Q: The target is small ribosomal subunit protein uS11 from Coprothermobacter proteolyticus: MAQKKRKERRYVPYGVAHIHSTFNNTIITITDPNGAVLAWASGGFFFKGTRKGTPYAAQLASESVAKKVQQTYGMKEIDVFVKGPGPGRETAIRALQAVGLDVKSIKDVTPIPHNGCRPPKARRV

The starting binder is a nanobody: QVQLVESGGGVVQPGRSLRLSCAASGFTLRNYGMGWYRQAPGKQRELVASIISIFDDTNYADSVKGRFTISRDNSKNTMYLQMNSLKPEDTAVYYCARFRSFSKFGPEYVEYWGQGTQVTVSS

In silico complex, binder last:
Amino acid sequence: MAQKKRKERRYVPYGVAHIHSTFNNTIITITDPNGAVLAWASGGFFFKGTRKGTPYAAQLASESVAKKVQQTYGMKEIDVFVKGPGPGRETAIRALQAVGLDVKSIKDVTPIPHNGCRPPKARRV
Amino acid sequence: QVQLVESGGGVVQPGRSLRLSCAASGFTLRNYGMGWYRQAPGKQRELVASIISIFDDTNYADSVKGRFTISRDNSKNTMYLQMNSLKPEDTAVYYCARFRSFSKFGPEYVEYWGQGTQVTVSS
């Protein structure tokens, strides 16, 4: 049975990768330039428990999503936004390059502690 | 608008040290691949050192390994080249560069150049 025109979504040579890396998991989402999600994967697709947060889980997730956007959309170039301190963040980024996506920039968007240096005196515990 | 401004060049005796600075404006230096190139009279520009700040990943030309150190201060949006044990062969105009991508580092892949600062090593 032939698929219809919706499978022909198209040539997307430039995209944006959003990597959220925590101690428990790494999630990679690749979008088109307008923010529409094209593919995503996480360490949880490949492992359970504590293995989800490992660099190897991040590598597998990143390779999977990168290959999918290359094959489905012809993606060539990508900007990367990375958030979080997880051990998989560098590995996920390098895996995008290793699959063949040309990484143009990498922006760390992990929240900055504070601008005013004002202690949040909500001092409770 | 992207701007790269080198400073710290000068005339020094062989064996001495010099530190070059590259102040970046119009972008966050940490987010891009950066490097130092040099051009001696009559020669092509050559890569001296490169840095990918987010990974702290550095690379050096064989002719400067062990003598030069590339670094950065992200709070000042500035890249540095510490040049120790300078030789007359290090005499050149030194250029700060921002690469188009993290995968390619030849001069044809440089997106923005600084204006250059002269380093002269002579007795």

Where do they meet?

A: The site spans a target helix bearing Arg89, Glu90, Ile93, Arg94 and Gln97, a loop and strand from Asp102 to Lys107, and nearby Glu77 and Val82. Numbering is sequential along each chain. Every structure and outcome here is a computed prediction, untested by experiment.

Q: Each trial is compared with the best design so far, the reference. The first puts aspartate in place of Phe55 in CDR2 and glutamate in place of Phe102 in CDR3. Phe55 lies against target Glu90, Ile93, Arg94 and Ile106, and Phe102 along target Val103 to Ile106. Do these edits reduce affinity?

A: Yes, predicted affinity falls sharply, and the binder cannot be placed reliably. Charged groups probably substitute poorly for rings on this partly hydrophobic surface.

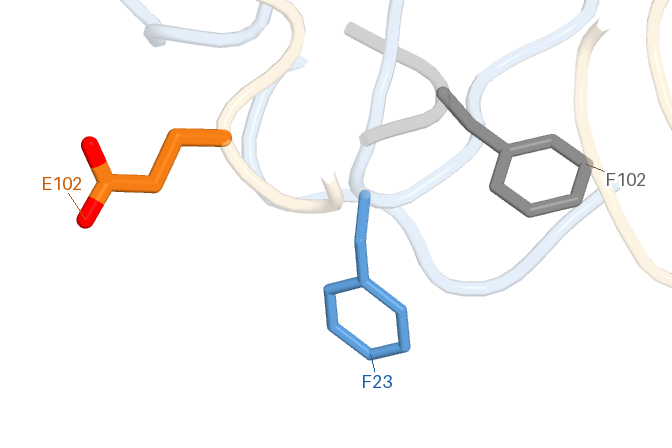
Glutamate (orange) in place of Phe102 (gray), with the old binder laid onto the new pose and target Phe23 in blue. These views use one predicted model apiece and draw its polar contacts as dashes; a bond that most other predictions lack is treated as absent in the text.

Q: In CDR2, Ile54 touches target Ile106, and Asp57 forms a salt bridge with target Arg94. Would valine in place of Ile54 and tryptophan in place of Asp57 disrupt binding?

A: Yes, modelled binding weakens. With no dependable pose, lost hydrophobic reach at 54 and excess bulk at 57 are only guesses.

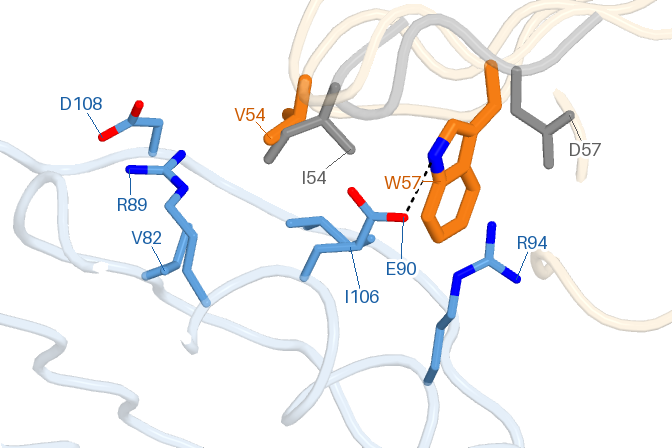
Valine in place of Ile54 and tryptophan in place of Asp57, with target Val82, Glu90, Arg94 and Ile106.

Q: Asn31 in CDR1 touches target Ile106 and Lys107, with a backbone hydrogen bond to the former. Is the effect of isoleucine in place of Asn31, plus glutamate in place of the salt-bridging Asp57, positive, negative or null?

A: Strongly negative, by prediction. No trustworthy pose emerges, so contacts cannot show which edit is responsible.

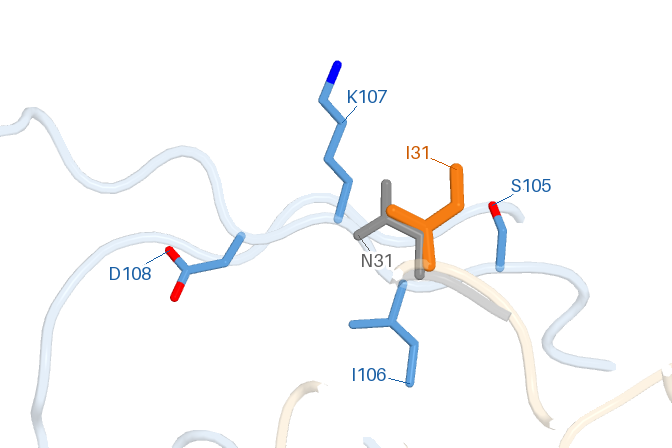
Isoleucine in place of Asn31, with target Ser105 to Asp108.

Q: Ser103 in CDR3 grazes target Gln97, Asp102 and Val103. Is binding impaired by glycine in place of Ser103, with lysine in place of Asp57, the partner of target Arg94?

A: No, predicted binding is about the same, and the reference stays. Lys57 faces target Arg94 with a like charge, and Gly103 brushes only target Gln97. Packing shifts elsewhere, with Phe102 reaching target Ile93, so the salt bridge may be dispensable or compensated.

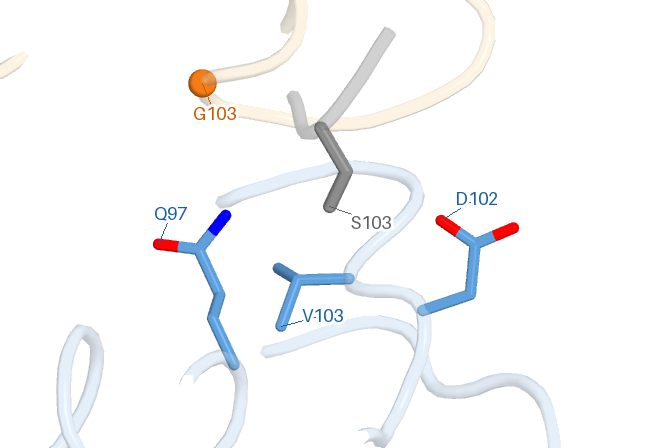
Glycine in place of Ser103, with target Gln97, Asp102 and Val103.

Q: Asn31 and Phe102 make backbone hydrogen bonds to target Ile106 and Val103, respectively. Do aspartate in place of Asn31 and isoleucine in place of Phe102 loosen the hold?

A: No, the computed hold becomes firmer, and both edits enter the reference. The backbone bonds survive, and Ile102 contacts target Gln97, Val103 and Ile106. Its branched chain may fit better there, while Asp31 plausibly complements the positive target Lys107.

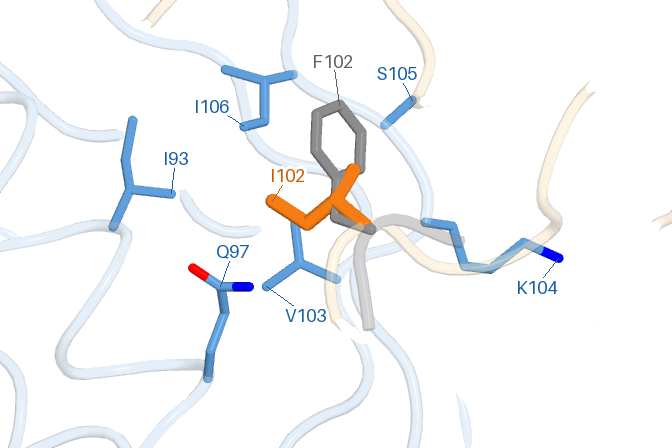
Isoleucine in place of Phe102, with target Ile93, Gln97, Val103 and Ile106.

Q: Phe55 spans the target helix and Ile106, while Arg100 in CDR3 skims target Val103 and Lys104. Is a variant with tyrosine in place of Phe55 and glutamine in place of Arg100 stronger than the reference?

A: No, it is predicted to be weaker. Gln100 gains a backbone hydrogen bond to target Lys104, but Tyr55 retains only target Glu90. The added hydroxyl may be hard to bury, displacing the ring.

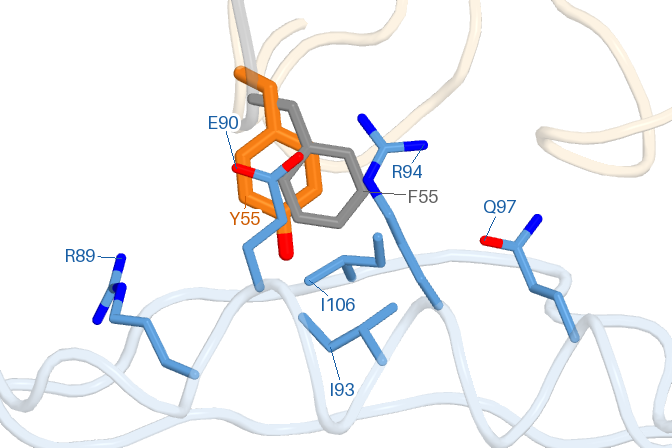
Tyrosine in place of Phe55, with target Glu90, Ile93, Arg94 and Ile106.

Q: Ile54 rests only on target Ile106, and Ile102 on target Gln97, Val103 and Ile106. Do phenylalanine in place of Ile54 and leucine in place of Ile102 reduce affinity?

A: No, predicted affinity rises greatly, and this becomes the reference. Phe54 reaches target Val82, Arg89, Glu90, Ile93 and Ile106. Leu102 keeps target Val103 and Ile106, and Arg100 gains a salt bridge with target Glu77. The ring's broader packing is a likely reason, though the edits come together.

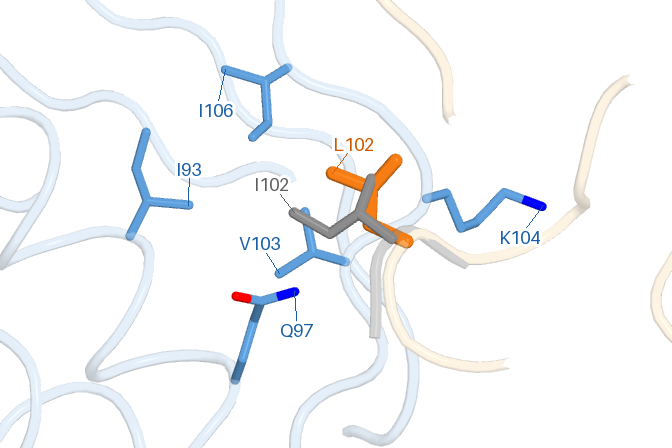
Leucine in place of Ile102, with target Ile93, Gln97, Val103 and Ile106.

Q: Asp31 now forms a salt bridge with target Lys107, while Glu108 in CDR3 has no lasting target contact. Would asparagine in place of Asp31 and alanine in place of Glu108 disrupt binding?

A: Probably, though the prediction is uncertain. Asn31 keeps the backbone bond without the salt bridge, and binder Glu111 loses its own bridge to target Lys104. Removing two acids may make the binder less complementary to these lysines.

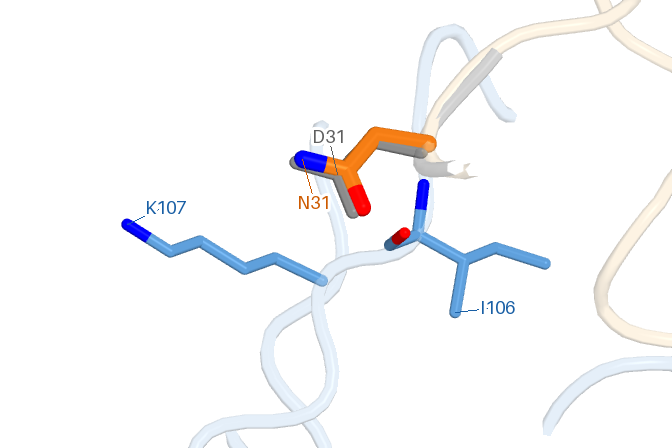
Asparagine in place of Asp31, with target Ile106 and Lys107.

Q: Phe54 and Phe55 both cover target Glu90, Ile93 and Ile106. Is the effect of isoleucine in place of Phe54 and leucine in place of Phe55 positive, negative or null?

A: Negative, with a large computed loss. Leu55 keeps its predecessor's partners, but Ile54 touches only target Ile106 and Asp108. Salt bridges to target Glu77, Lys104 and Lys107 also vanish. Hydrophobicity alone seems insufficient, so ring size or shape probably matters.

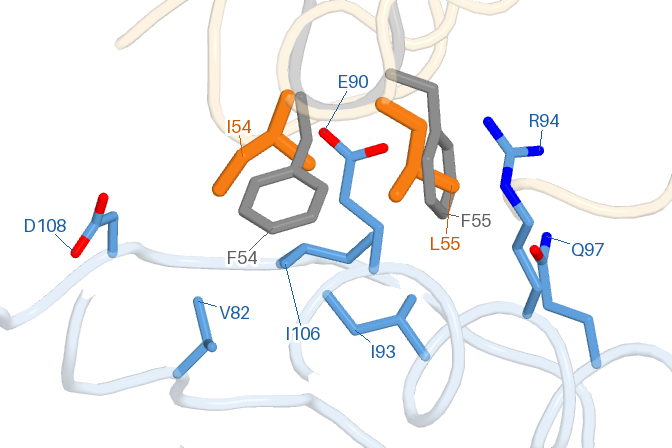
Isoleucine in place of Phe54 and leucine in place of Phe55, with target Val82, Ile93, Arg94 and Ile106.

Q: Phe55 sits against the target helix, and Leu102 against target Val103 and Ile106. Is binding impaired by aspartate in place of each?

A: Yes, predicted binding is severely impaired, with no credible pose. Burying acids against hydrophobic side chains likely costs too much, since they must shed their water.

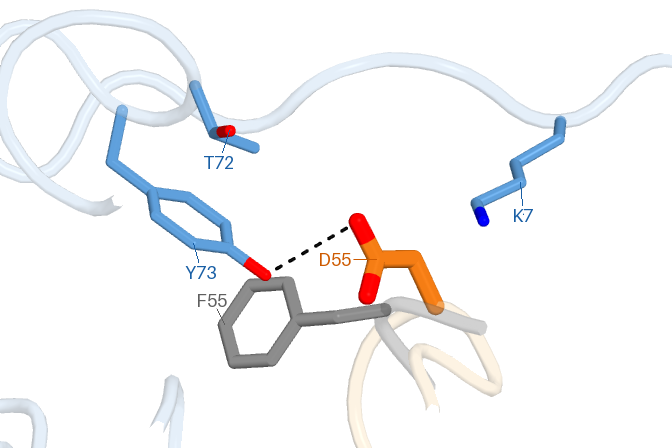
Aspartate in place of Phe55, with the old binder laid onto the new pose, and target Lys7, Thr72 and Tyr73.

Q: Asp57 still pairs with target Arg94, and Leu102 meets target Val103 and Ile106. Do glutamate in place of Asp57 and isoleucine in place of Leu102 reduce the hold?

A: No, the modelled hold is slightly firmer, and both are carried forward. Glu57 preserves the salt bridge, and Ile102 adds target Gln97. Either the longer acid or the extra packing could help.

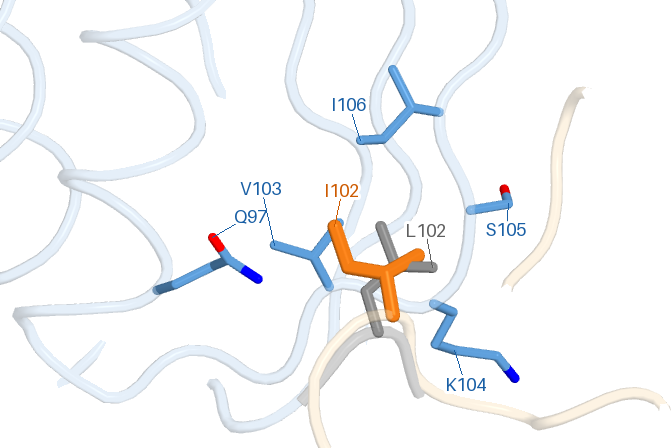
Isoleucine in place of Leu102, with target Gln97, Val103 and Ile106.

Q: Ile102 presses on target Gln97, which binder Ser103 only grazes. Do valine in place of Ile102 and leucine in place of Ser103 make a stronger binder?

A: No, it is predicted to be about equivalent, so the reference stands. Val102 loses target Gln97, while Leu103 picks up target Arg94 and Gln97. The changes may offset each other.

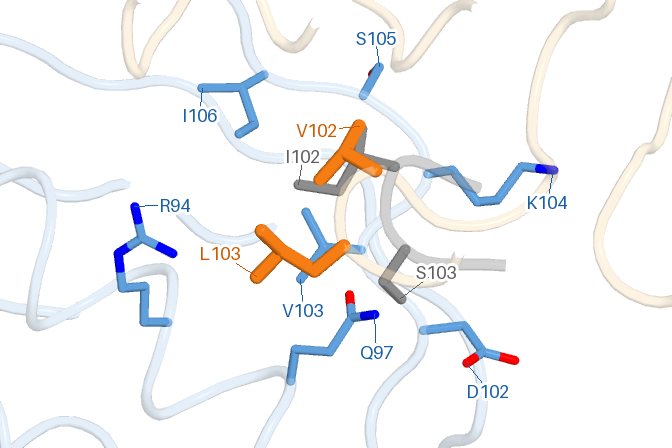
Valine in place of Ile102 and leucine in place of Ser103, with target Arg94, Gln97, Val103 and Ile106.

Q: Asp31 lies against target Lys107, and Glu57 pairs with target Arg94. Do glutamate in place of Asp31 and tryptophan in place of Glu57 reduce affinity?

A: Yes, expected affinity drops steeply. Glu31 keeps the backbone bond, and Trp57 trades the salt bridge for packing and a hydrogen bond to target Glu90. Phe54 loses target Val82 and Ile93, and Phe55 loses target Arg94, suggesting that tryptophan may crowd the rings.

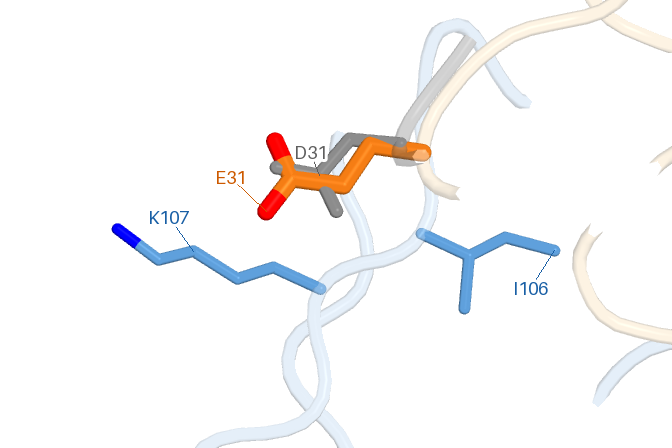
Glutamate in place of Asp31, with target Ile106 and Lys107.

Q: With Glu57 bridging to target Arg94 and Ile102 reaching target Gln97, would arginine in place of Glu57 and leucine in place of Ile102 disrupt binding?

A: Yes, though the predicted loss is slight. Arg57 sits near target Arg94, Leu102 exchanges target Gln97 for Ser105, and Arg100 loses its bridge to target Glu77. Repulsion may contribute, but lysine's earlier tolerance at 57 suggests a modest cost.

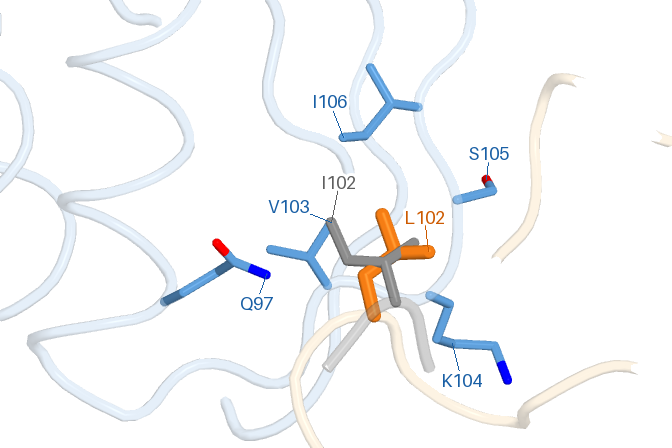
Leucine in place of Ile102, with target Gln97, Val103, Ser105 and Ile106.

Q: Which design is best overall?

A: The one carrying Asp31, Phe54, Glu57 and Ile102, predicted to bind far better than the start, with a confidently modelled interface: QVQLVESGGGVVQPGRSLRLSCAASGFTLRDYGMGWYRQAPGKQRELVASIISFFDETNYADSVKGRFTISRDNSKNTMYLQMNSLKPEDTAVYYCARFRSISKFGPEYVEYWGQGTQVTVSS

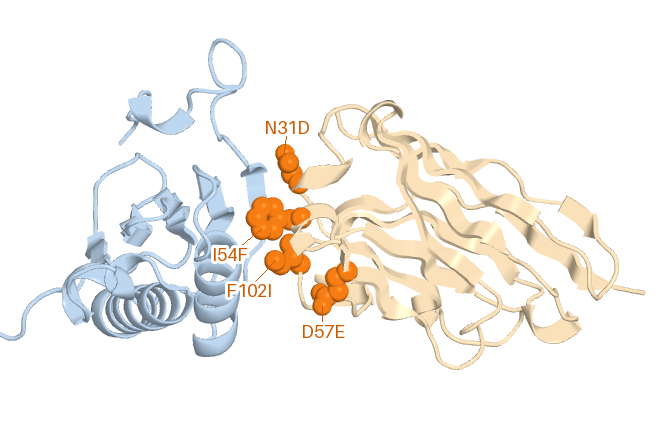
The final complex, with the target pale blue, the binder pale orange and side chains that differ from the start as orange spheres.

Q: What does this target want from a binder?

A: The predictions favor phenylalanines at binder positions 54 and 55, covering target Ile93 and Ile106, and an aliphatic side chain such as isoleucine at 102. Backbone hydrogen bonds from binder 31 and 102 fasten onto target Ile106 and Val103. Around this core, they favor aspartate at 31 beside target Lys107 and, more weakly, an acid at 57 facing target Arg94.

They disfavor acids at binder 55 and 102, and replacing both rings with aliphatic chains. Variants with tyrosine at 55, tryptophan at 57, or isoleucine or glutamate at 31 also fare worse. Because the edits come in pairs, each single-position preference remains an inference.